# Single-residue changes in a nanobody against a TfoX N-terminal domain-containing protein

The target was a TfoX N-terminal domain-containing protein from Anaerolineae.

Target sequence: MIHNDIVEDLEVVLRVALSQVAPDAVLMTKRMFGGAGFFVYGKIFAAWFRNDRLSLKLSEIDREYLLSLDDTAQSMMSAYIDVPTAWLTDPDALAPWLERSLAYSVKGK

Starting nanobody, numbered sequentially along the chain: QVQLVESGGALVQPGGSLRLSCAASGFTSPPKLIRWYRQAPGKEREWVAGMLIKSGVKSYEDSVKGRFTISRDDARNTVYLQMNSLKPEDTAVYYCNVFSERDYWGQGTQVTVSS

Backbone model:
Amino acid sequence: MIHNDIVEDLEVVLRVALSQVAPDAVLMTKRMFGGAGFFVYGKIFAAWFRNDRLSLKLSEIDREYLLSLDDTAQSMMSAYIDVPTAWLTDPDALAPWLERSLAYSVKGK
Amino acid sequence: QVQLVESGGALVQPGGSLRLSCAASGFTSPPKLIRWYRQAPGKEREWVAGMLIKSGVKSYEDSVKGRFTISRDDARNTVYLQMNSLKPEDTAVYYCNVFSERDYWGQGTQVTVSS
């Protein structure tokens, strides 16, 4: 049984941030894309693509804004943006963007 | 009972170095995420550095990148912040935070950078 250490760490990051914006959400992780997908309410909202980044699924407007910030990047999947690396250990910075991702991914496109 | 005790804060001249320590005890759930925060007089507490325990991934606030290093000694159950090239704007109370099943905070240690 081989575990990917970064996937488990990303689950911690996501769970802490989710407790702030969707405390009833249950995080589910699936291996996909050669990496991992992260789900709440049966909808994928975030992914890991086997790099040192966390990617959020976001609306076009939110993706454009994130790309204007330092240390972000278009992910290999068009709907996803790699968030700043600093946010991986700063869930307070991440939480508002998780909320935007959930609004886009769960409640409507 | 979970306890986090920071130490190592001191008065130091600009350009100097300090190593802060955060001794952890009493955890029943394993630590998963460690962070350092600081609060300067009249300002809100701000994130400085963090480390994900399992992968070892480290991240830093822009103003401290290249100067500060977060680390952990598993054998001593201690978290460190090595601070080099200190500047007056680094003056603050520094707080250790450890997340396991919830967030735990230390009491803080004062760092003063002044000539």

All structures and effects on binding described here were computational predictions, not measurements.

## 1. S to N at position 55

Binder S55, in CDR2, made hydrogen bonds to target D9, including one through the backbone. Model output for the change to N indicated impaired binding to the target.

The variant could not be placed reliably on the target. Asparagine can also form hydrogen bonds, but its longer side chain may have fitted poorly where a hydroxyl had sat close to the backbone. The change was dropped.

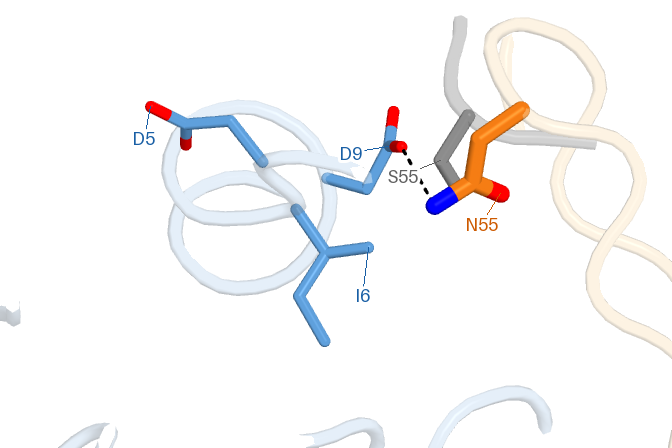
S to N at binder position 55, with the old side chain in gray, the new one in orange, and target D5, I6 and D9 in blue. Here and below, any dashes link polar atoms that lie close in one sampled model; only those that persist from model to model count as bonds in the text.

## 2. K to Y at position 32

Binder K32, in CDR1, rested against target V12. The binder bearing Y here was predicted to stick to the target less well than the parent sequence.

No dependable binding arrangement emerged. The flexible hydrocarbon stem of lysine may have settled against the valine more easily than a rigid ring could, though the lost charge could also have mattered. K32 was retained.

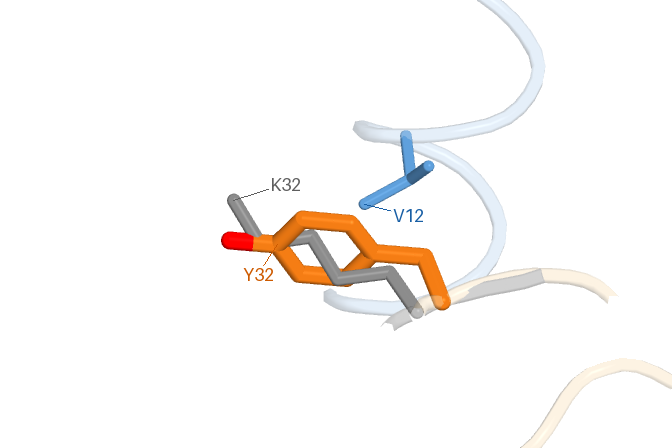
K to Y at binder position 32, beside target V12.

## 3. L to I at position 52

Binder L52, in CDR2, lay against target D9, V13 and T89. Following the change to I, the target was expected to be bound less well than by the parent sequence.

The position of the binder became uncertain. Isoleucine matches leucine in size and hydrophobicity but branches closer to the backbone, so shape probably mattered here. The leucine stayed.

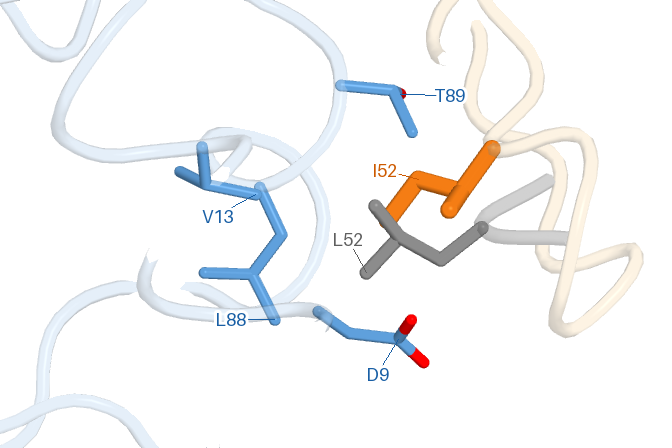
L to I at binder position 52, with target D9, V13, L88 and T89.

## 4. S to T at position 55

Binder S55, with its hydrogen bonds to target D9, was changed again, this time to T. The model indicated greatly improved binding to the target.

T55 kept those bonds and added contacts with target D5 and I6. Elsewhere, binder L33 gained contact with target V12, and binder K54 with target D9. Unlike asparagine, threonine preserves the short reach of the serine hydroxyl, and its extra methyl group probably filled space against the target helix. This variant became the parent sequence.

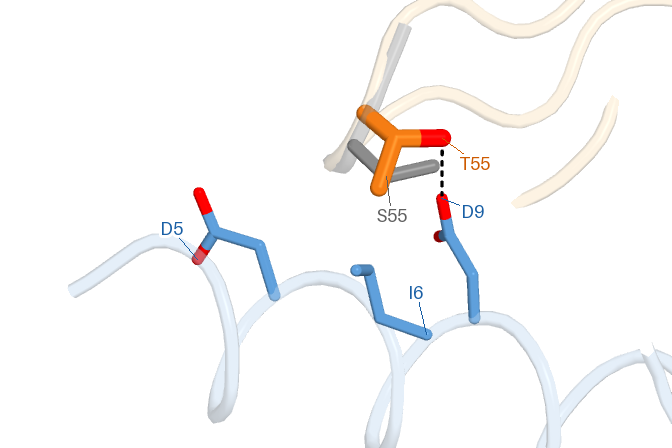
S to T at binder position 55, with target D5, I6 and D9.

## 5. I to V at position 53

Binder I53, in CDR2, only grazed target D9. With V in its place, the binder was predicted to stick about as well as the parent sequence.

V53 made the same marginal contact, which suggested that the carbon removed had contributed little to the interface. The change was not carried forward.

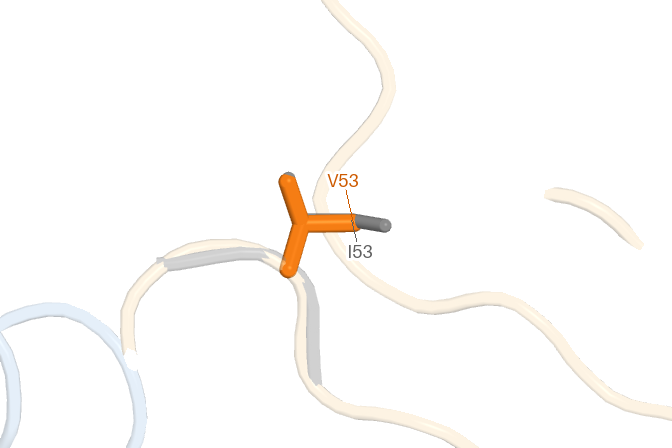
I to V at binder position 53, with no target residue close enough to be drawn.

## 6. M to S at position 51

Binder M51, in CDR2, had only a faint contact with target T89. After the change to S, the target was expected to be bound far less well than by the parent sequence.

The model could not settle on a complex. So faint a contact did not explain the result, but the methionine may have supported CDR2 from within the nanobody in a way that a small polar residue could not. M51 was kept.

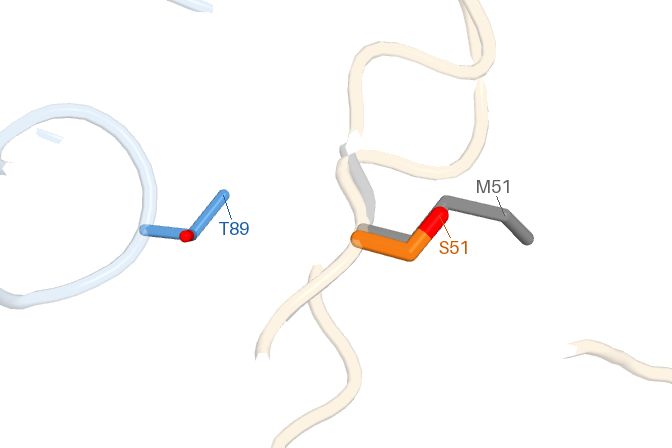
M to S at binder position 51, near target T89.

## 7. S to D at position 59

Binder S59, in CDR2, touched target A86 and formed a hydrogen bond with target T89. The prediction for the change to D was severely impaired binding.

The variant had no trustworthy placement. Aspartate is larger than serine and normally cannot donate a side-chain hydrogen bond. Its negative charge was probably unwelcome near the backbone carbonyls at the end of this target helix. The serine remained.

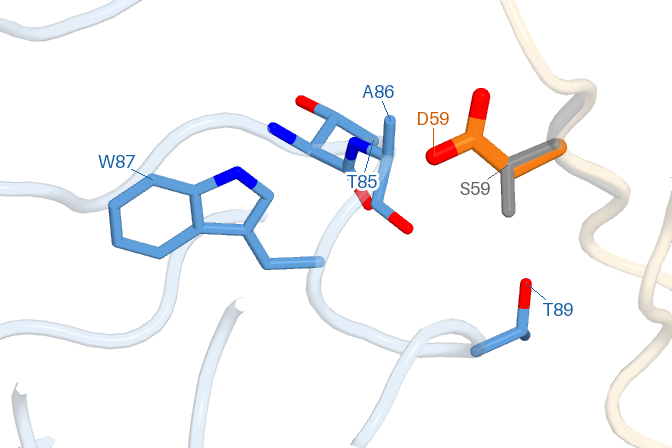
S to D at binder position 59, overlaid on the parent's pose, with target T85, A86, W87 and T89.

## 8. F to Y at position 99

Binder F99, in CDR3, covered target V12 and V16. The binder bearing Y was predicted to stick to the target better than the parent sequence.

Y99 lay against the same two valines, preserving an aromatic face over this hydrophobic patch. Its hydroxyl may have suited a partly exposed position, but no new contact explained the gain. The change joined T55 in the parent sequence.

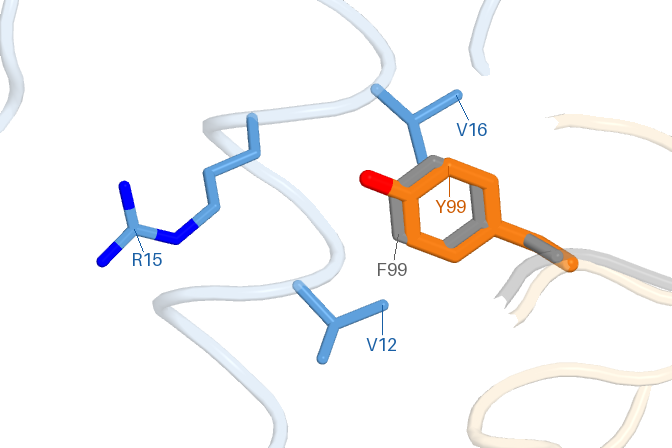
F to Y at binder position 99, with target V12, R15 and V16.

## 9. L to F at position 52

Binder L52 still contacted target D9, V13 and T89. Following the change to F, the target was expected to be bound about as well as by the parent sequence.

F52 kept all three contacts and also reached target L88. Binder V57 met target I6, and binder S59 gained hydrogen bonds to the backbone of target A86 and T89. However, binder K54 lost its packing against target E8 and D9, along with its backbone hydrogen bond to D9. The ring seemed to fit at the price of a rearrangement whose gains and losses cancelled. The parent sequence kept L52.

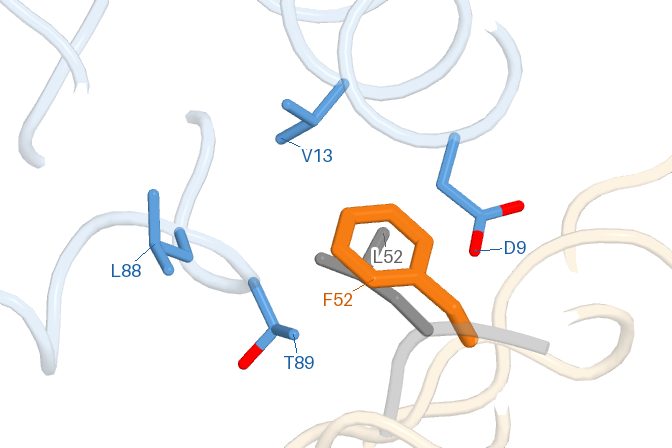
L to F at binder position 52, with target D9, V13, L88 and T89.

## 10. Y to S at position 99

The ring of binder Y99 rested on target V12 and V16. Model output for the change to S pointed to greatly impaired binding.

S99 only brushed target V12, R15 and V16. Binder L52 lost contact with target D9 and V13, and binder W47 with target A86. Binder K32 gained a salt bridge to target E8, and binder K54 a hydrogen bond to the backbone of target D5, but these did not compensate. Taken with the results for F and Y, this suggested that a hydroxyl was of little use without a ring covering the valines. Y99 stayed.

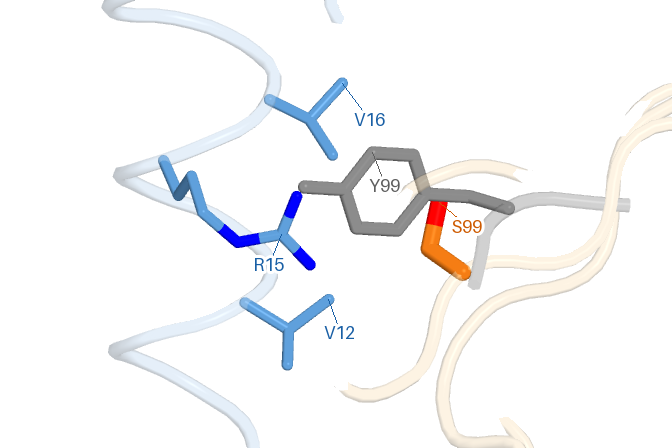
Y to S at binder position 99, with target V12, R15 and V16.

## 11. V to I at position 57

Binder V57, in CDR2, had no consistent contact with the target. The variant bearing I was predicted to stick better than the parent sequence.

I57 just reached target I6. One more carbon may have extended the hydrophobic contact at the edge of the interface, although so light a touch explained the gain only in part. The new parent sequence carried T55, I57 and Y99.

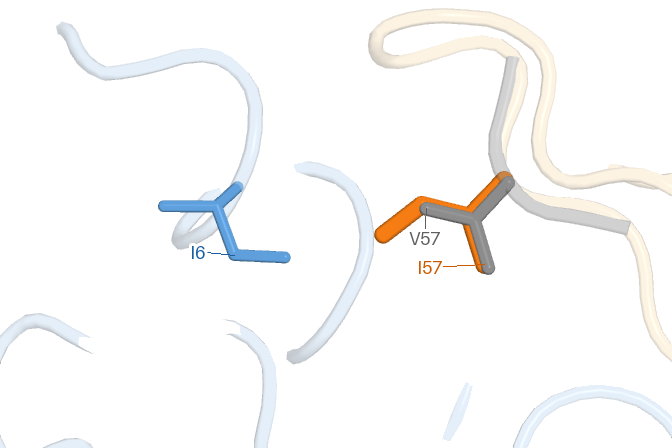
V to I at binder position 57, near target I6.

## 12. R to S at position 35

Binder R35, in CDR1, lay along target T89 and P91. With S substituted, the target was expected to be bound much less well than by the parent sequence.

S35 scarcely reached target T89 and no longer met P91, while binder framework residue W47 lost a hydrogen bond to T89. The long arginine had probably both filled space and helped to hold the tryptophan against the threonine. The change was discarded.

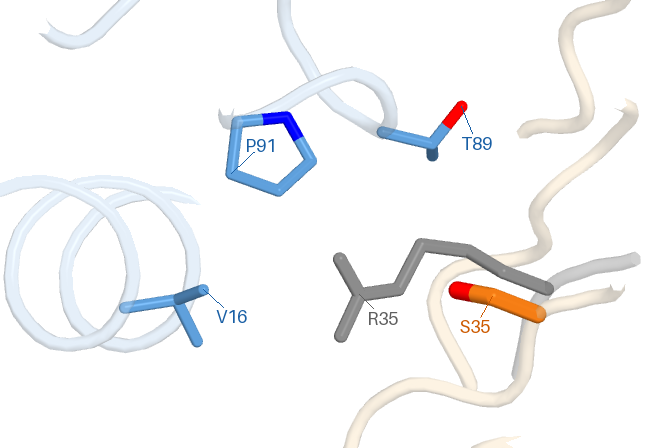
R to S at binder position 35, with target V16, T89 and P91.

## 13. G to L at position 50

Binder G50, in CDR2, used its backbone to form a hydrogen bond with target T89. The model indicated severely impaired binding for the change to L.

No reliable complex was obtained. Glycine has no side chain and allows another protein to approach the backbone, so a leucine probably obstructed the space that target T89 needed. G50 was retained.

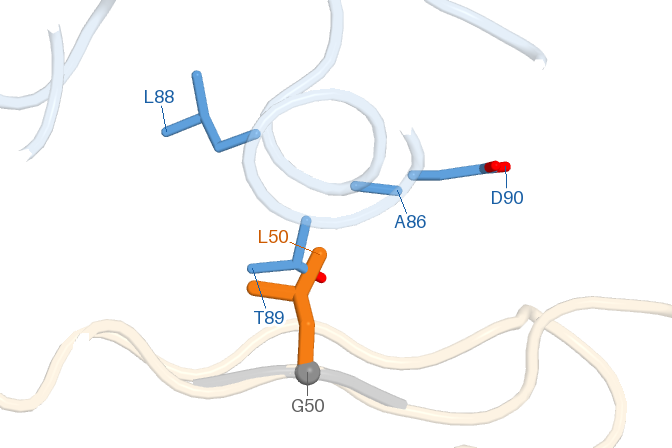
G to L at binder position 50, overlaid on the parent's pose, with target A86, L88, T89 and D90.

## 14. L to W at position 52

In the current parent sequence, binder L52 contacted target D9 and V13. The binder bearing W was predicted to stick to the target far less well than that parent.

Its placement on the target was unresolved. Phenylalanine had already shifted the neighboring contacts, and the larger double ring of tryptophan probably exceeded the available room. The change was not kept.

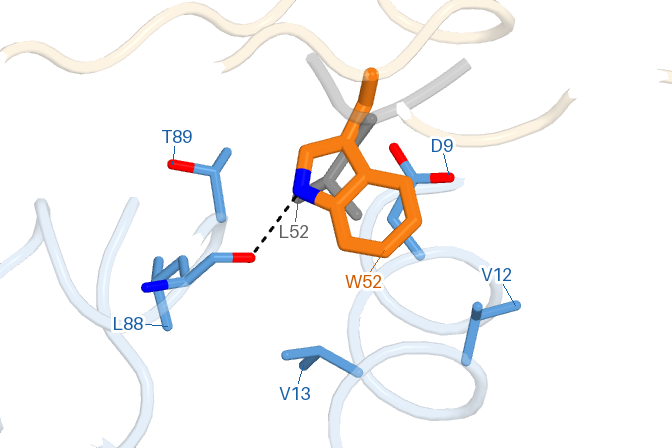
L to W at binder position 52, with target D9, V12, V13, L88 and T89.

## 15. L to Q at position 52

Binder L52, lying against target D9 and V13, was next changed to Q. The target was then expected to be bound much less well than by the parent sequence.

Q52 still touched target D9 and formed hydrogen bonds to the backbone of D9 and L88, but it lost V13. Binder L33 gained contact with target P91, whereas binder R35 lost target T89, binder W47 lost a hydrogen bond to T89, and binder K54 lost target D5. The new hydrogen bonds apparently could not replace a well-fitted hydrophobic side chain. L52 again remained.

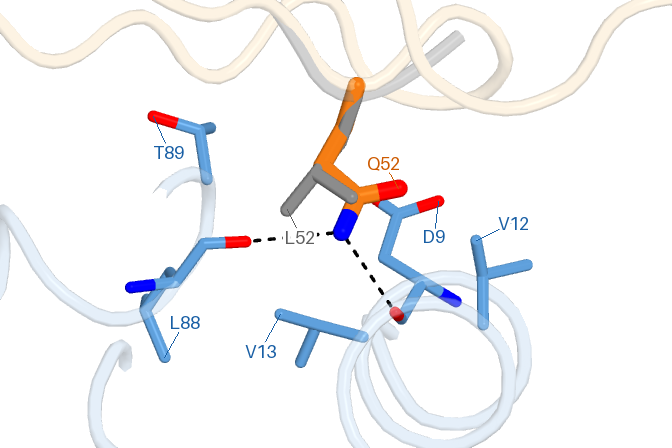
L to Q at binder position 52, with target D9, V12, V13, L88 and T89.

## 16. G to A at position 50

Binder G50, whose backbone was hydrogen bonded to target T89, was changed to A, adding one methyl group. The computed result was greatly impaired binding.

As with leucine, the model found no convincing placement. Even the smallest side chain seemed too much for this close approach, although the backbone may also have needed the flexibility of glycine. The parent sequence was unchanged.

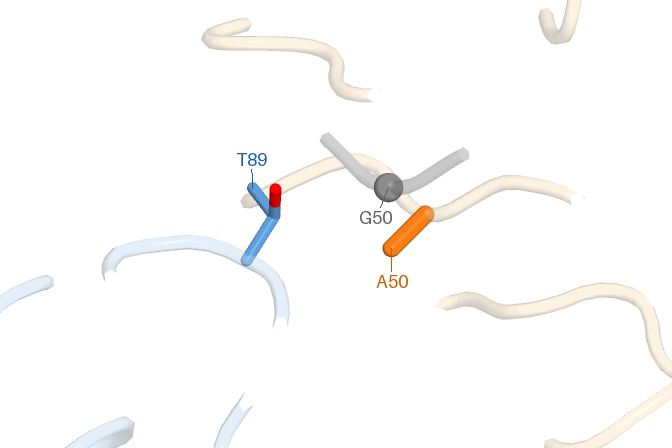
G to A at binder position 50, beside target T89.

## 17. L to S at position 33

Binder L33, in CDR1, spanned target V12 and T89. The binder bearing S was predicted to stick far less well than the parent sequence.

The bound arrangement became uncertain. Serine was probably too short and too polar to bridge these residues, which sit on separate target helices. L33 was kept.

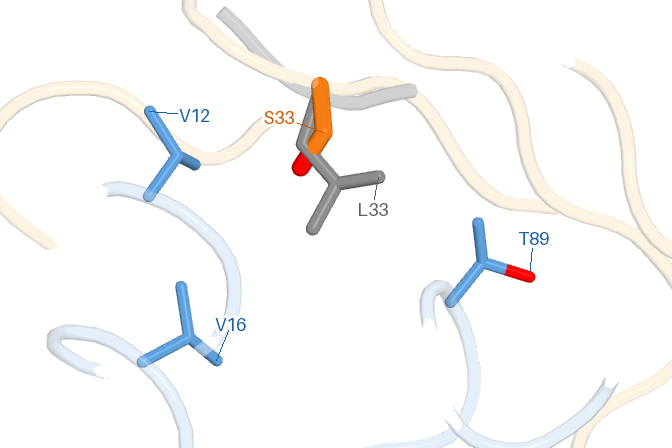
L to S at binder position 33, overlaid on the parent's pose, with target V12, V16 and T89.

## The final design

The best design carried three changes: S to T at position 55, V to I at position 57 and F to Y at position 99. Its interface was modelled with confidence, and it was predicted to bind far better than the starting nanobody.

Final sequence: QVQLVESGGALVQPGGSLRLSCAASGFTSPPKLIRWYRQAPGKEREWVAGMLIKTGIKSYEDSVKGRFTISRDDARNTVYLQMNSLKPEDTAVYYCNVYSERDYWGQGTQVTVSS

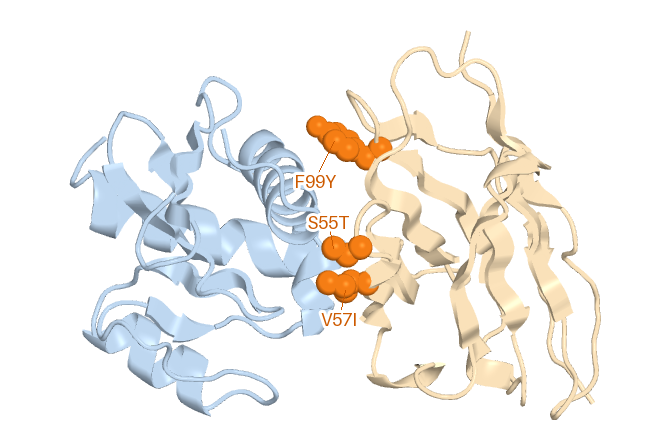
The whole final complex, with the target in pale blue, the binder in pale orange and the side chains that differ from the start as orange spheres.

## What the predictions favored for this target

The predictions favored a close fit to two mostly helical stretches of the target, D5 to V16 and T85 to P91.

Along the first, target D9 suited a short hydroxyl-bearing residue at binder position 55, preferably threonine, which also reached target D5 and I6. Binder K54, never varied, supplied a salt bridge to target E8. Target V12 and V16 favored an aromatic ring at binder position 99, with tyrosine ahead of phenylalanine, and lysine was preferred to tyrosine at position 32. Isoleucine was preferred to valine at binder position 57, near target I6.

Between the stretches, the predictions favored leucine at binder position 33 and either leucine or phenylalanine at position 52. Around target T89, they favored glycine at binder position 50, the long R35 and the small, neutral S59, alongside the unchanged framework W47.

The changes to avoid were a side chain at binder position 50, aspartate at 59, asparagine at 55, and early branching, excess bulk or polarity at 52. Shortening binder residues 33, 35, 51 or 99 to serine was also strongly disfavored, even at position 51, which had hardly any contact with the target.